User: The target is a STAS domain-containing protein from Streptomyces.

Target sequence: MTYLPTDLTVTVRSTHPHALHLAVAGDLDYESARQFTHDTNQALDAHRQEHGPVLQDLHLDFSRLTGIDSSALSALLLLHRRTHPAGTTLHLEQQPTYMTRILELTGIADHLTRDARTLSAPGGELDEQTETASAP

Starting minibinder: SSEEEAIKKFIENLRIFIDLMALIIAKEPDPEGFIRIKKRLIKLLNKIKKDPSAYEEAKKEYKELIKEAYKLLQ

The two are predicted to dock like this:
């Protein structure tokens, strides 16, 4: 059995009591999404340990991103599910054009930017298949 | 084995990406390129389900198909 590390990196670029800047480099895909979630959670945990639960803005810089797949979308939604209840605004910065297009087409961009005070639900219904992850 | 788990994750992710292609096809004014990519992804899914030993080759083709899709989205 061989374990190979992913080539994804998440690096803390700067930190402040109310703002945290992370740089994301490499491919964010089905092979690296777990590492991405672990590393972003670790950075958020470290910030909370240092400053308490006062983070207002989390900035992700994608200027060194080399690729995504659908797992990137799931990973961003999962991150939002952590940051939104904490009152932390998630900022996606320097995205490649195709990523911006995908986030808009899927409705995820609107979801990630919705203010906590807005009560509007998405108007359209998307049929979502219930995916069963059954272990054999 | 960890290879069997990697293949299961790949298959699951491939199904989700096929669904993403279907969403794009429904919304794009010129969907023909995405339709062809979706067809190739479905063939790839069927191939890996039938022959898991093709995983490394299938992963390479998957990454190429994703890049083709993203070129069409620019």
């Amino acid at each position: 059995m061989t374990y190979l590390p992913t080539d994804l990196t998440v690096t803390v670029r700067s930190t402040h009591p109310h703002a945290l800047h992370l740089a994301v480099a490499g491919d964010l895909d089905y092979e690296s999404a777990r590492q991405f979630t672990h590393d972003t959670n670790q950075a958020l945990d470290a910030h909370r340990q240092e400053h308490g639960p006062v983070l207002q803005d989390l900035h992700l810089d994608f200027s060194r991103l080399t690729g995504i797949d659908s797992s990137a979308l799931s990973a961003l939604l999962l991150l939002h599910r952590r940051t939104h209840p904490a009152g932390t605004t998630l900022h996606l910065e320097q995205q490649p054009t195709y990523m911006t297009r995908i986030l808009e087409l899927t409705g995820i961009a609107d979801h990630l930017t919705r203010d906590a005070r807005t009560l509007s639900a998405p108007g359209g219904e998307l049929d979502e298949q219930t995916e069963t992850a059954s272990a054999p | 084995s960890s290879e069997e788990e990697a293949i299961k994750k790949f298959i699951e992710n491939l199904r989700i990406f096929i669904d993403l292609m279907a969403l794009i096809i429904a919304k794009e004014p010129d969907p023909e390129g995405f339709i062809r990519i979706k067809k190739r992804l479905i063939k790839l899914l069927n191939k890996i389900k039938k022959d898991p030993s093709a995983y490394e080759e299938a992963k390479k083709e998957y990454k190429e198909l994703i890049k083709e899709a993203y070129k069409l989205l620019q």

Advisor: All structures and binding effects here come from computation, not measurement.

User: What does F10L/L23P do in the binder's first helix?

Advisor: It is predicted to diminish binding. Leu10 touches target Tyr30 as Phe10 did, but Pro23 gives up leucine's contact with target Thr106 and only grazes Leu105. Binder Asn13, Leu20 and Lys27 also lose interactions. Proline may distort the helix, though this mutant cannot separate the two mutations. The starting design remains the template.

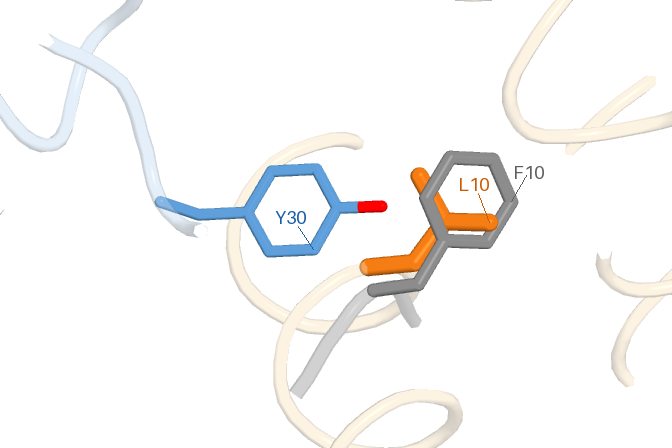
F10L beside target Tyr30, with the old side chain gray, the new one orange and target residues blue. The close-ups each come from a single predicted structure, whose polar contacts are dashed; a bond that most other predictions lack is treated as absent in the text.

User: What about K27I/K63N?

Advisor: Predicted binding is greatly diminished. In the template, Lys27 in helix 1 lies against target Leu105 and hydrogen-bonds to its backbone, while Lys63 in helix 3 forms a salt bridge with target Glu31. Both positive charges are removed, but the mutant cannot be placed reliably on the target, so its contacts are unknown.

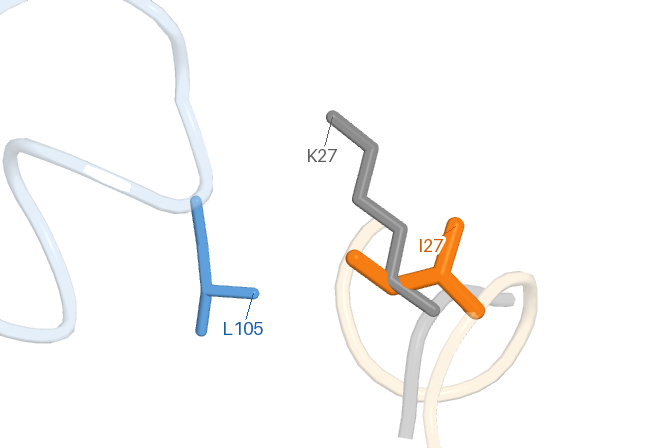
K27I near target Leu105, with the mutant overlaid on the template's pose.

User: And N13L/Y55I?

Advisor: This pair is expected to diminish binding sharply. Leu13 keeps Asn13's contact with target Tyr30 but cannot make its hydrogen bonds to Asp69, Ser70 and Ser71. In helix 3, Ile55 loses tyrosine's hydrogen bond to Tyr30, and binder Lys59 loses its salt bridge to target Glu31. Either mutation could be responsible.

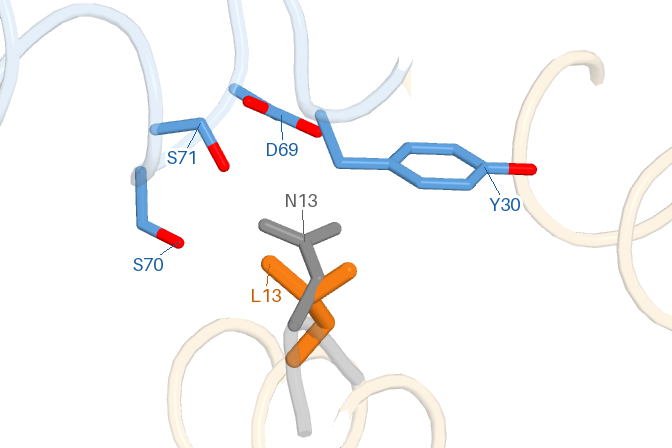
N13L with target Tyr30, Asp69, Ser70 and Ser71.

User: How does K8R/K27D fare?

Advisor: It is predicted to diminish binding greatly. Position 8 has no steady target contact with either side chain. Asp27 still touches target Leu105 but loses the backbone hydrogen bond, and binder Leu23 leaves target Thr106. A carboxylate cannot donate that bond as lysine does, which makes K27D the likelier cause.

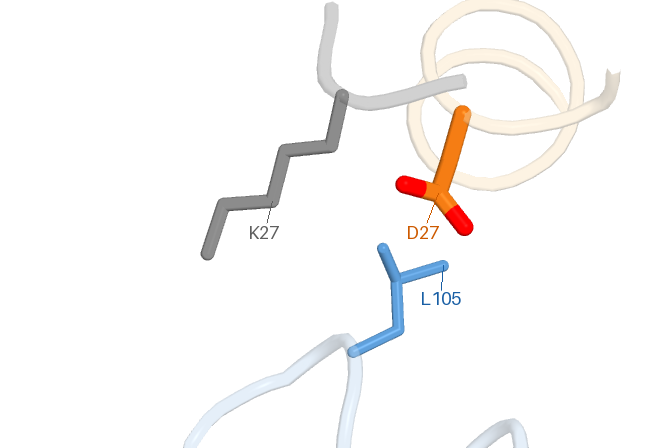
K27D beside target Leu105.

User: What happens with Y70N in helix 3?

Advisor: Y70N is predicted to boost binding and becomes the template. Asn70 retains the hydrogen bond to target Ile68's backbone and the contact with Tyr98, while shedding the ring's packing against Ile68 and Ile102. Binder Lys67 gains a salt bridge to target Asp27. The smaller polar side chain may let the helix sit better.

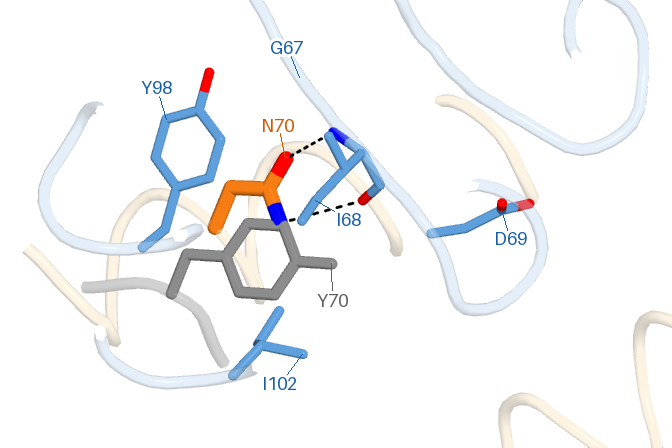
Y70N with target Gly67, Ile68, Asp69, Tyr98 and Ile102.

User: What does F10L/N13A do on that template?

Advisor: The pair is predicted to boost binding and is carried forward. Both positions still touch target Tyr30, although Ala13 gives up hydrogen bonds to Asp69 and Ser71. Binder Lys9, Ile16 and Lys59 gain contacts with target Tyr30, Ser70 and Glu31, respectively. Smaller side chains may allow a closer approach, but neither mutation can be credited alone.

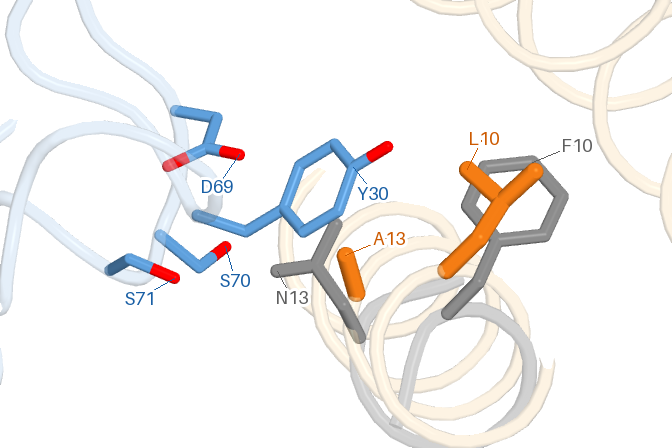
F10L/N13A with target Tyr30, Asp69, Ser70 and Ser71.

User: What about F17M in helix 1?

Advisor: Predicted binding is essentially unchanged, so the template keeps Phe17. Phenylalanine rests against target Asp69, and the flexible methionine touches both Asp69 and Ser70. The aromatic ring appears dispensable.

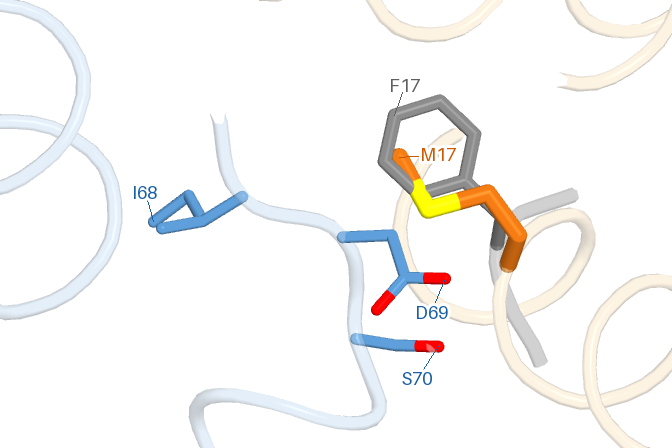
F17M with target Ile68, Asp69 and Ser70.

User: And E3R?

Advisor: It has no appreciable effect on predicted binding and is not kept. Neither Glu3 nor Arg3, at the start of helix 1, steadily touches the target, which probably explains why reversing the charge matters so little.

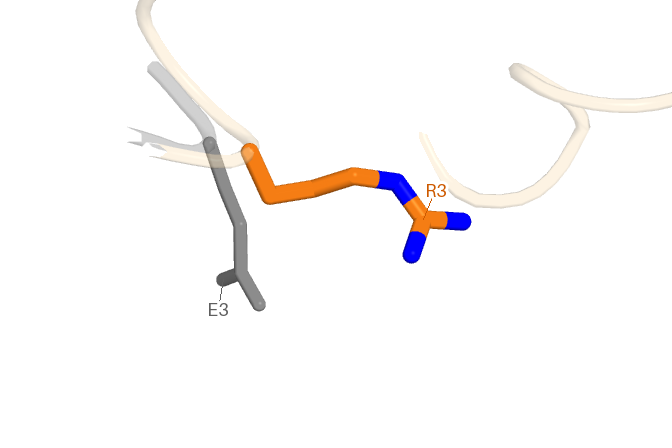
E3R, with no target residue close enough to draw.

User: How does K59R/N70Q compare?

Advisor: Binding is predicted to be greatly diminished. Arg59 preserves the salt bridge to target Glu31 but loses contact with Tyr30. Gln70 still touches target Tyr98, but its hydrogen bond moves from Ile68's backbone to Thr66's. Binder Lys63 and Ile66 lose packing against target Glu31 and Asp69, suggesting a shift along helix 3.

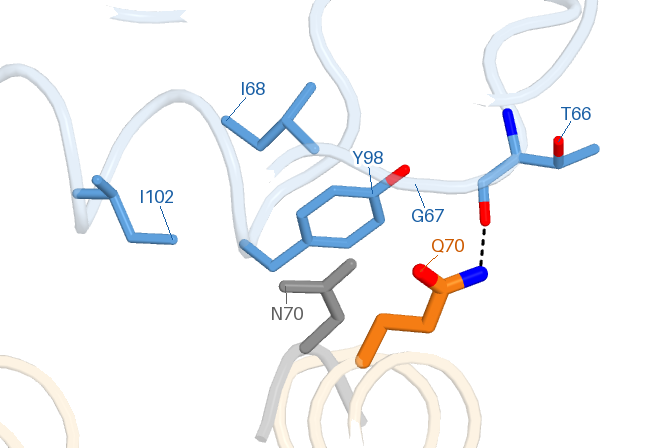
N70Q with target Thr66, Gly67, Ile68, Tyr98 and Ile102.

User: What does N70Q do alone?

Advisor: It is predicted to diminish binding, though less than the pair. Gln70 hydrogen-bonds to the backbones of target Thr66 and Ile68 and touches Gly67 and Tyr98. Binder Lys67 also bonds to Thr66, while Lys63 stops packing against target Glu31. Glutamine's extra methylene may fit poorly despite the added bonds.

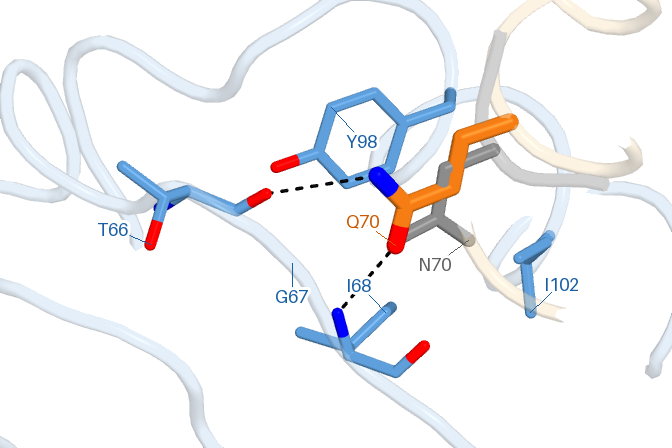
N70Q among target Thr66, Gly67, Ile68, Tyr98 and Ile102.

User: What about Y62H in helix 3?

Advisor: This mutation is expected to diminish binding severely. Tyr62 touches target Tyr30 and Asp69 and hydrogen-bonds to Asp69, whereas His62 keeps only Tyr30. Binder Phe17 also leaves Asp69, and other contacts rearrange. Histidine is probably too short to span the two target residues.

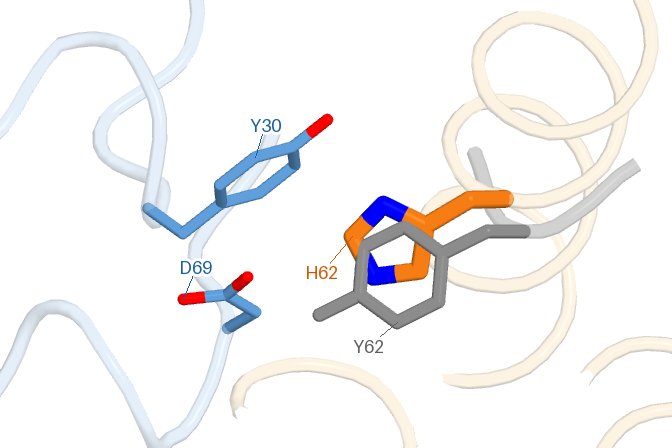
Y62H with target Tyr30 and Asp69.

User: And E28M/N70Q?

Advisor: Together they diminish predicted binding. Glu28, in the loop after helix 1, forms a salt bridge with target Arg101, which Met28 trades for contact with Leu105. Gln70 keeps asparagine's partners, but binder Leu20 leaves target Ile102 and binder Leu73 loses its backbone hydrogen bond to Arg101. N70Q alone fares similarly, so the salt bridge's value is unclear.

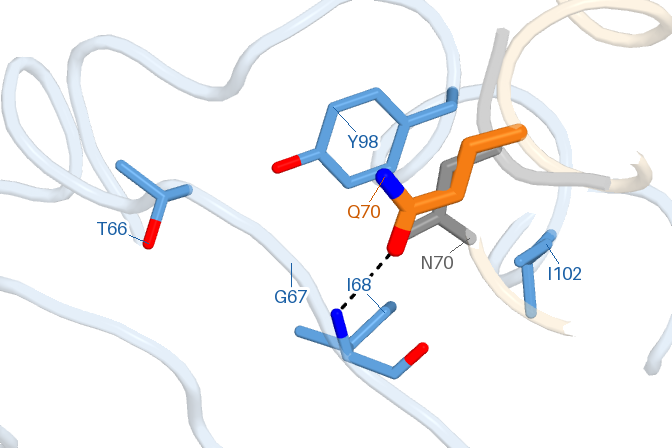
N70Q near target Thr66, Gly67, Ile68, Tyr98 and Ile102.

User: What happens with N70I?

Advisor: N70I is predicted to diminish binding greatly. Isoleucine touches target Tyr98 but cannot hydrogen-bond to Ile68's backbone, and binder Lys63 loses its salt bridge to target Asp29. New polar contacts from helix 1 do not compensate. The target's backbone seems to need a polar partner here.

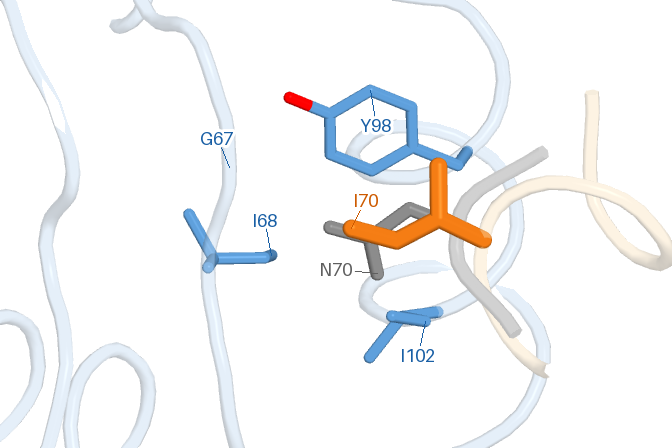
N70I with target Gly67, Ile68, Tyr98 and Ile102.

User: How about F17D?

Advisor: Predicted binding holds steady, and Phe17 stays. Asp17 replaces the ring's contact with target Asp69 with hydrogen bonds to Ser70's side chain and backbone. These may offset the repulsion from placing a negative charge beside Asp69.

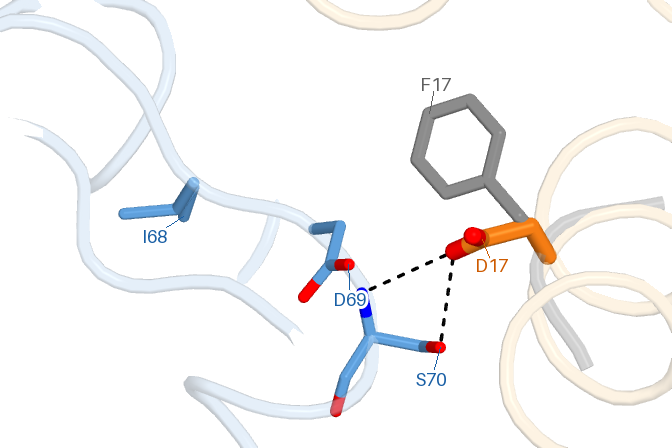
F17D with target Ile68, Asp69 and Ser70.

User: What does K9R/K59R do?

Advisor: It leaves predicted binding about the same and is not kept. Arg9 in helix 1 adds a hydrogen bond to target Tyr30's backbone and touches Arg34, though it shares lysine's like-charge clash with that residue. Arg59 again keeps target Glu31 and loses Tyr30. The gains and losses may cancel.

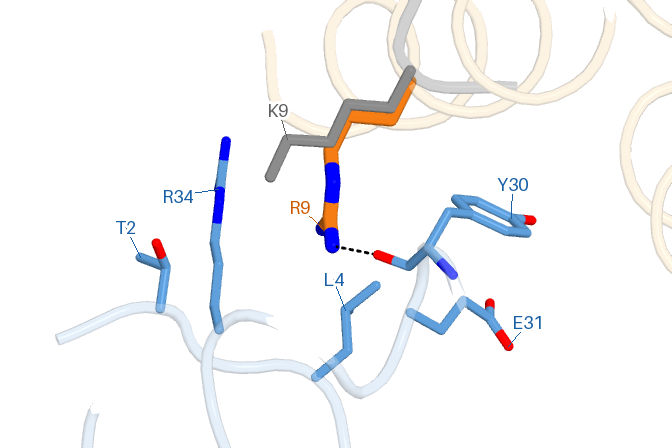
K9R with target Thr2, Leu4, Tyr30, Glu31 and Arg34.

User: And I66M/N70Q?

Advisor: This mutant is predicted to diminish binding. Met66 in helix 3 touches target Ile68 as well as Asp69, and Gln70 bonds to the backbones of target Thr66 and Ile68. Binder Lys63 trades its salt bridge with target Glu31 for one with Asp27. The result resembles N70Q alone, so methionine offers no evident rescue.

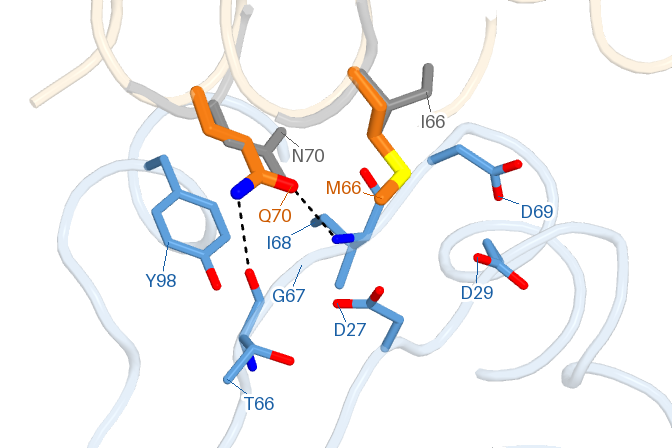
I66M/N70Q with target Asp27, Asp29, Thr66, Gly67, Ile68, Asp69 and Tyr98.

User: What about K9R/N70Q?

Advisor: Diminished binding is predicted. Arg9 moves from target Tyr30 to lie against the like-charged Arg34, which gains a salt bridge with binder Glu5. Gln70 again reaches target Thr66, and binder Lys63 stops packing against target Glu31. Glutamine is the likely cause, since it is unfavorable alone.

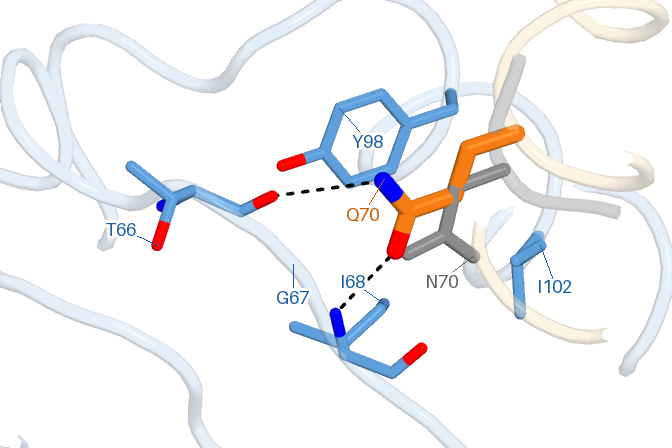
N70Q beside target Thr66, Gly67, Ile68, Tyr98 and Ile102.

User: How does L10I fare?

Advisor: Binding is predicted to stay level, and Leu10 remains. Both isomers rest against target Tyr30, so the exact branching of this hydrophobic side chain seems unimportant.

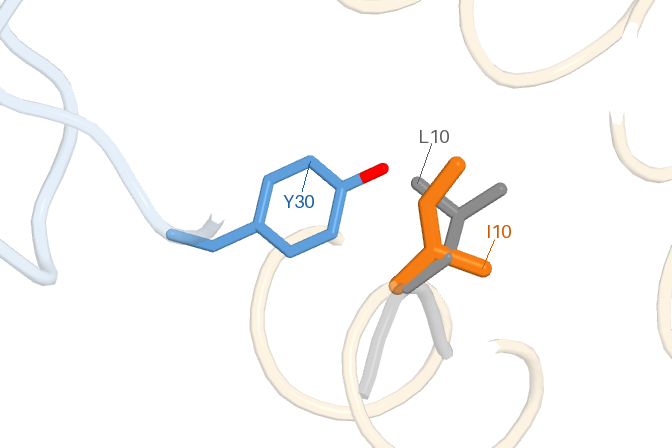
L10I beside target Tyr30.

User: And K9Y/I16V?

Advisor: The pair makes little difference to predicted binding and is not kept. Tyr9 preserves contact with target Tyr30 while removing the positive charge near Arg34, and the smaller Val16 still touches target Ser70. The contacts do not explain why relieving that repulsion brings no gain.

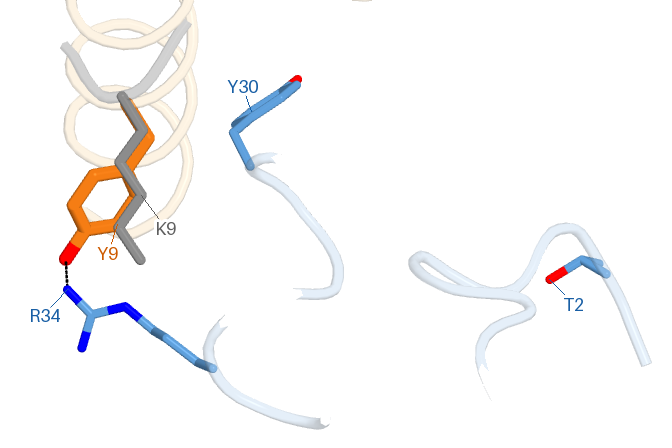
K9Y with target Thr2, Tyr30 and Arg34.

User: Which design is best overall, and what does this target want?

Advisor: The best is the template carrying F10L/N13A/Y70N. It has a confidently modelled interface and is predicted to boost binding greatly over the starting design.

Final sequence: SSEEEAIKKLIEALRIFIDLMALIIAKEPDPEGFIRIKKRLIKLLNKIKKDPSAYEEAKKEYKELIKEANKLLQ

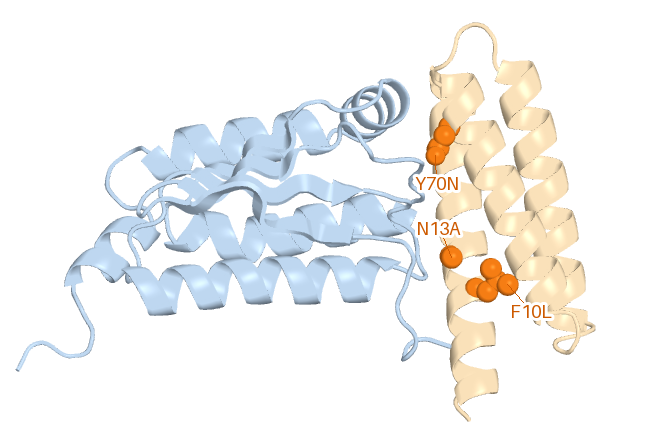
The final complex, with the target pale blue, the binder pale orange and side chains that differ from the start as orange spheres.

The clearest predicted preferences lie in binder helix 3. Position 62 favors tyrosine over histidine, spanning target Tyr30 and Asp69. Position 70 favors asparagine, a short hydrogen-bond partner for target Ile68's backbone; tyrosine and glutamine do worse, and isoleucine much worse. Lysines at 59, 63 and 67 complement the target's acidic Asp27, Asp29 and Glu31.

In helix 1, the predictions favor leucine or isoleucine at 10 together with alanine at 13, against target Tyr30. Binder Leu20, Leu23, Lys27 and Leu73 cover the target's Ile102, Leu105 and Thr106 patch, with binder Glu28 pairing with target Arg101. Binder positions 3, 9, 16 and 17 appear tolerant.

On evidence from paired mutations only, the predictions also favor keeping Tyr55 and avoiding proline at 23, leucine at 13, and aspartate or isoleucine in place of Lys27.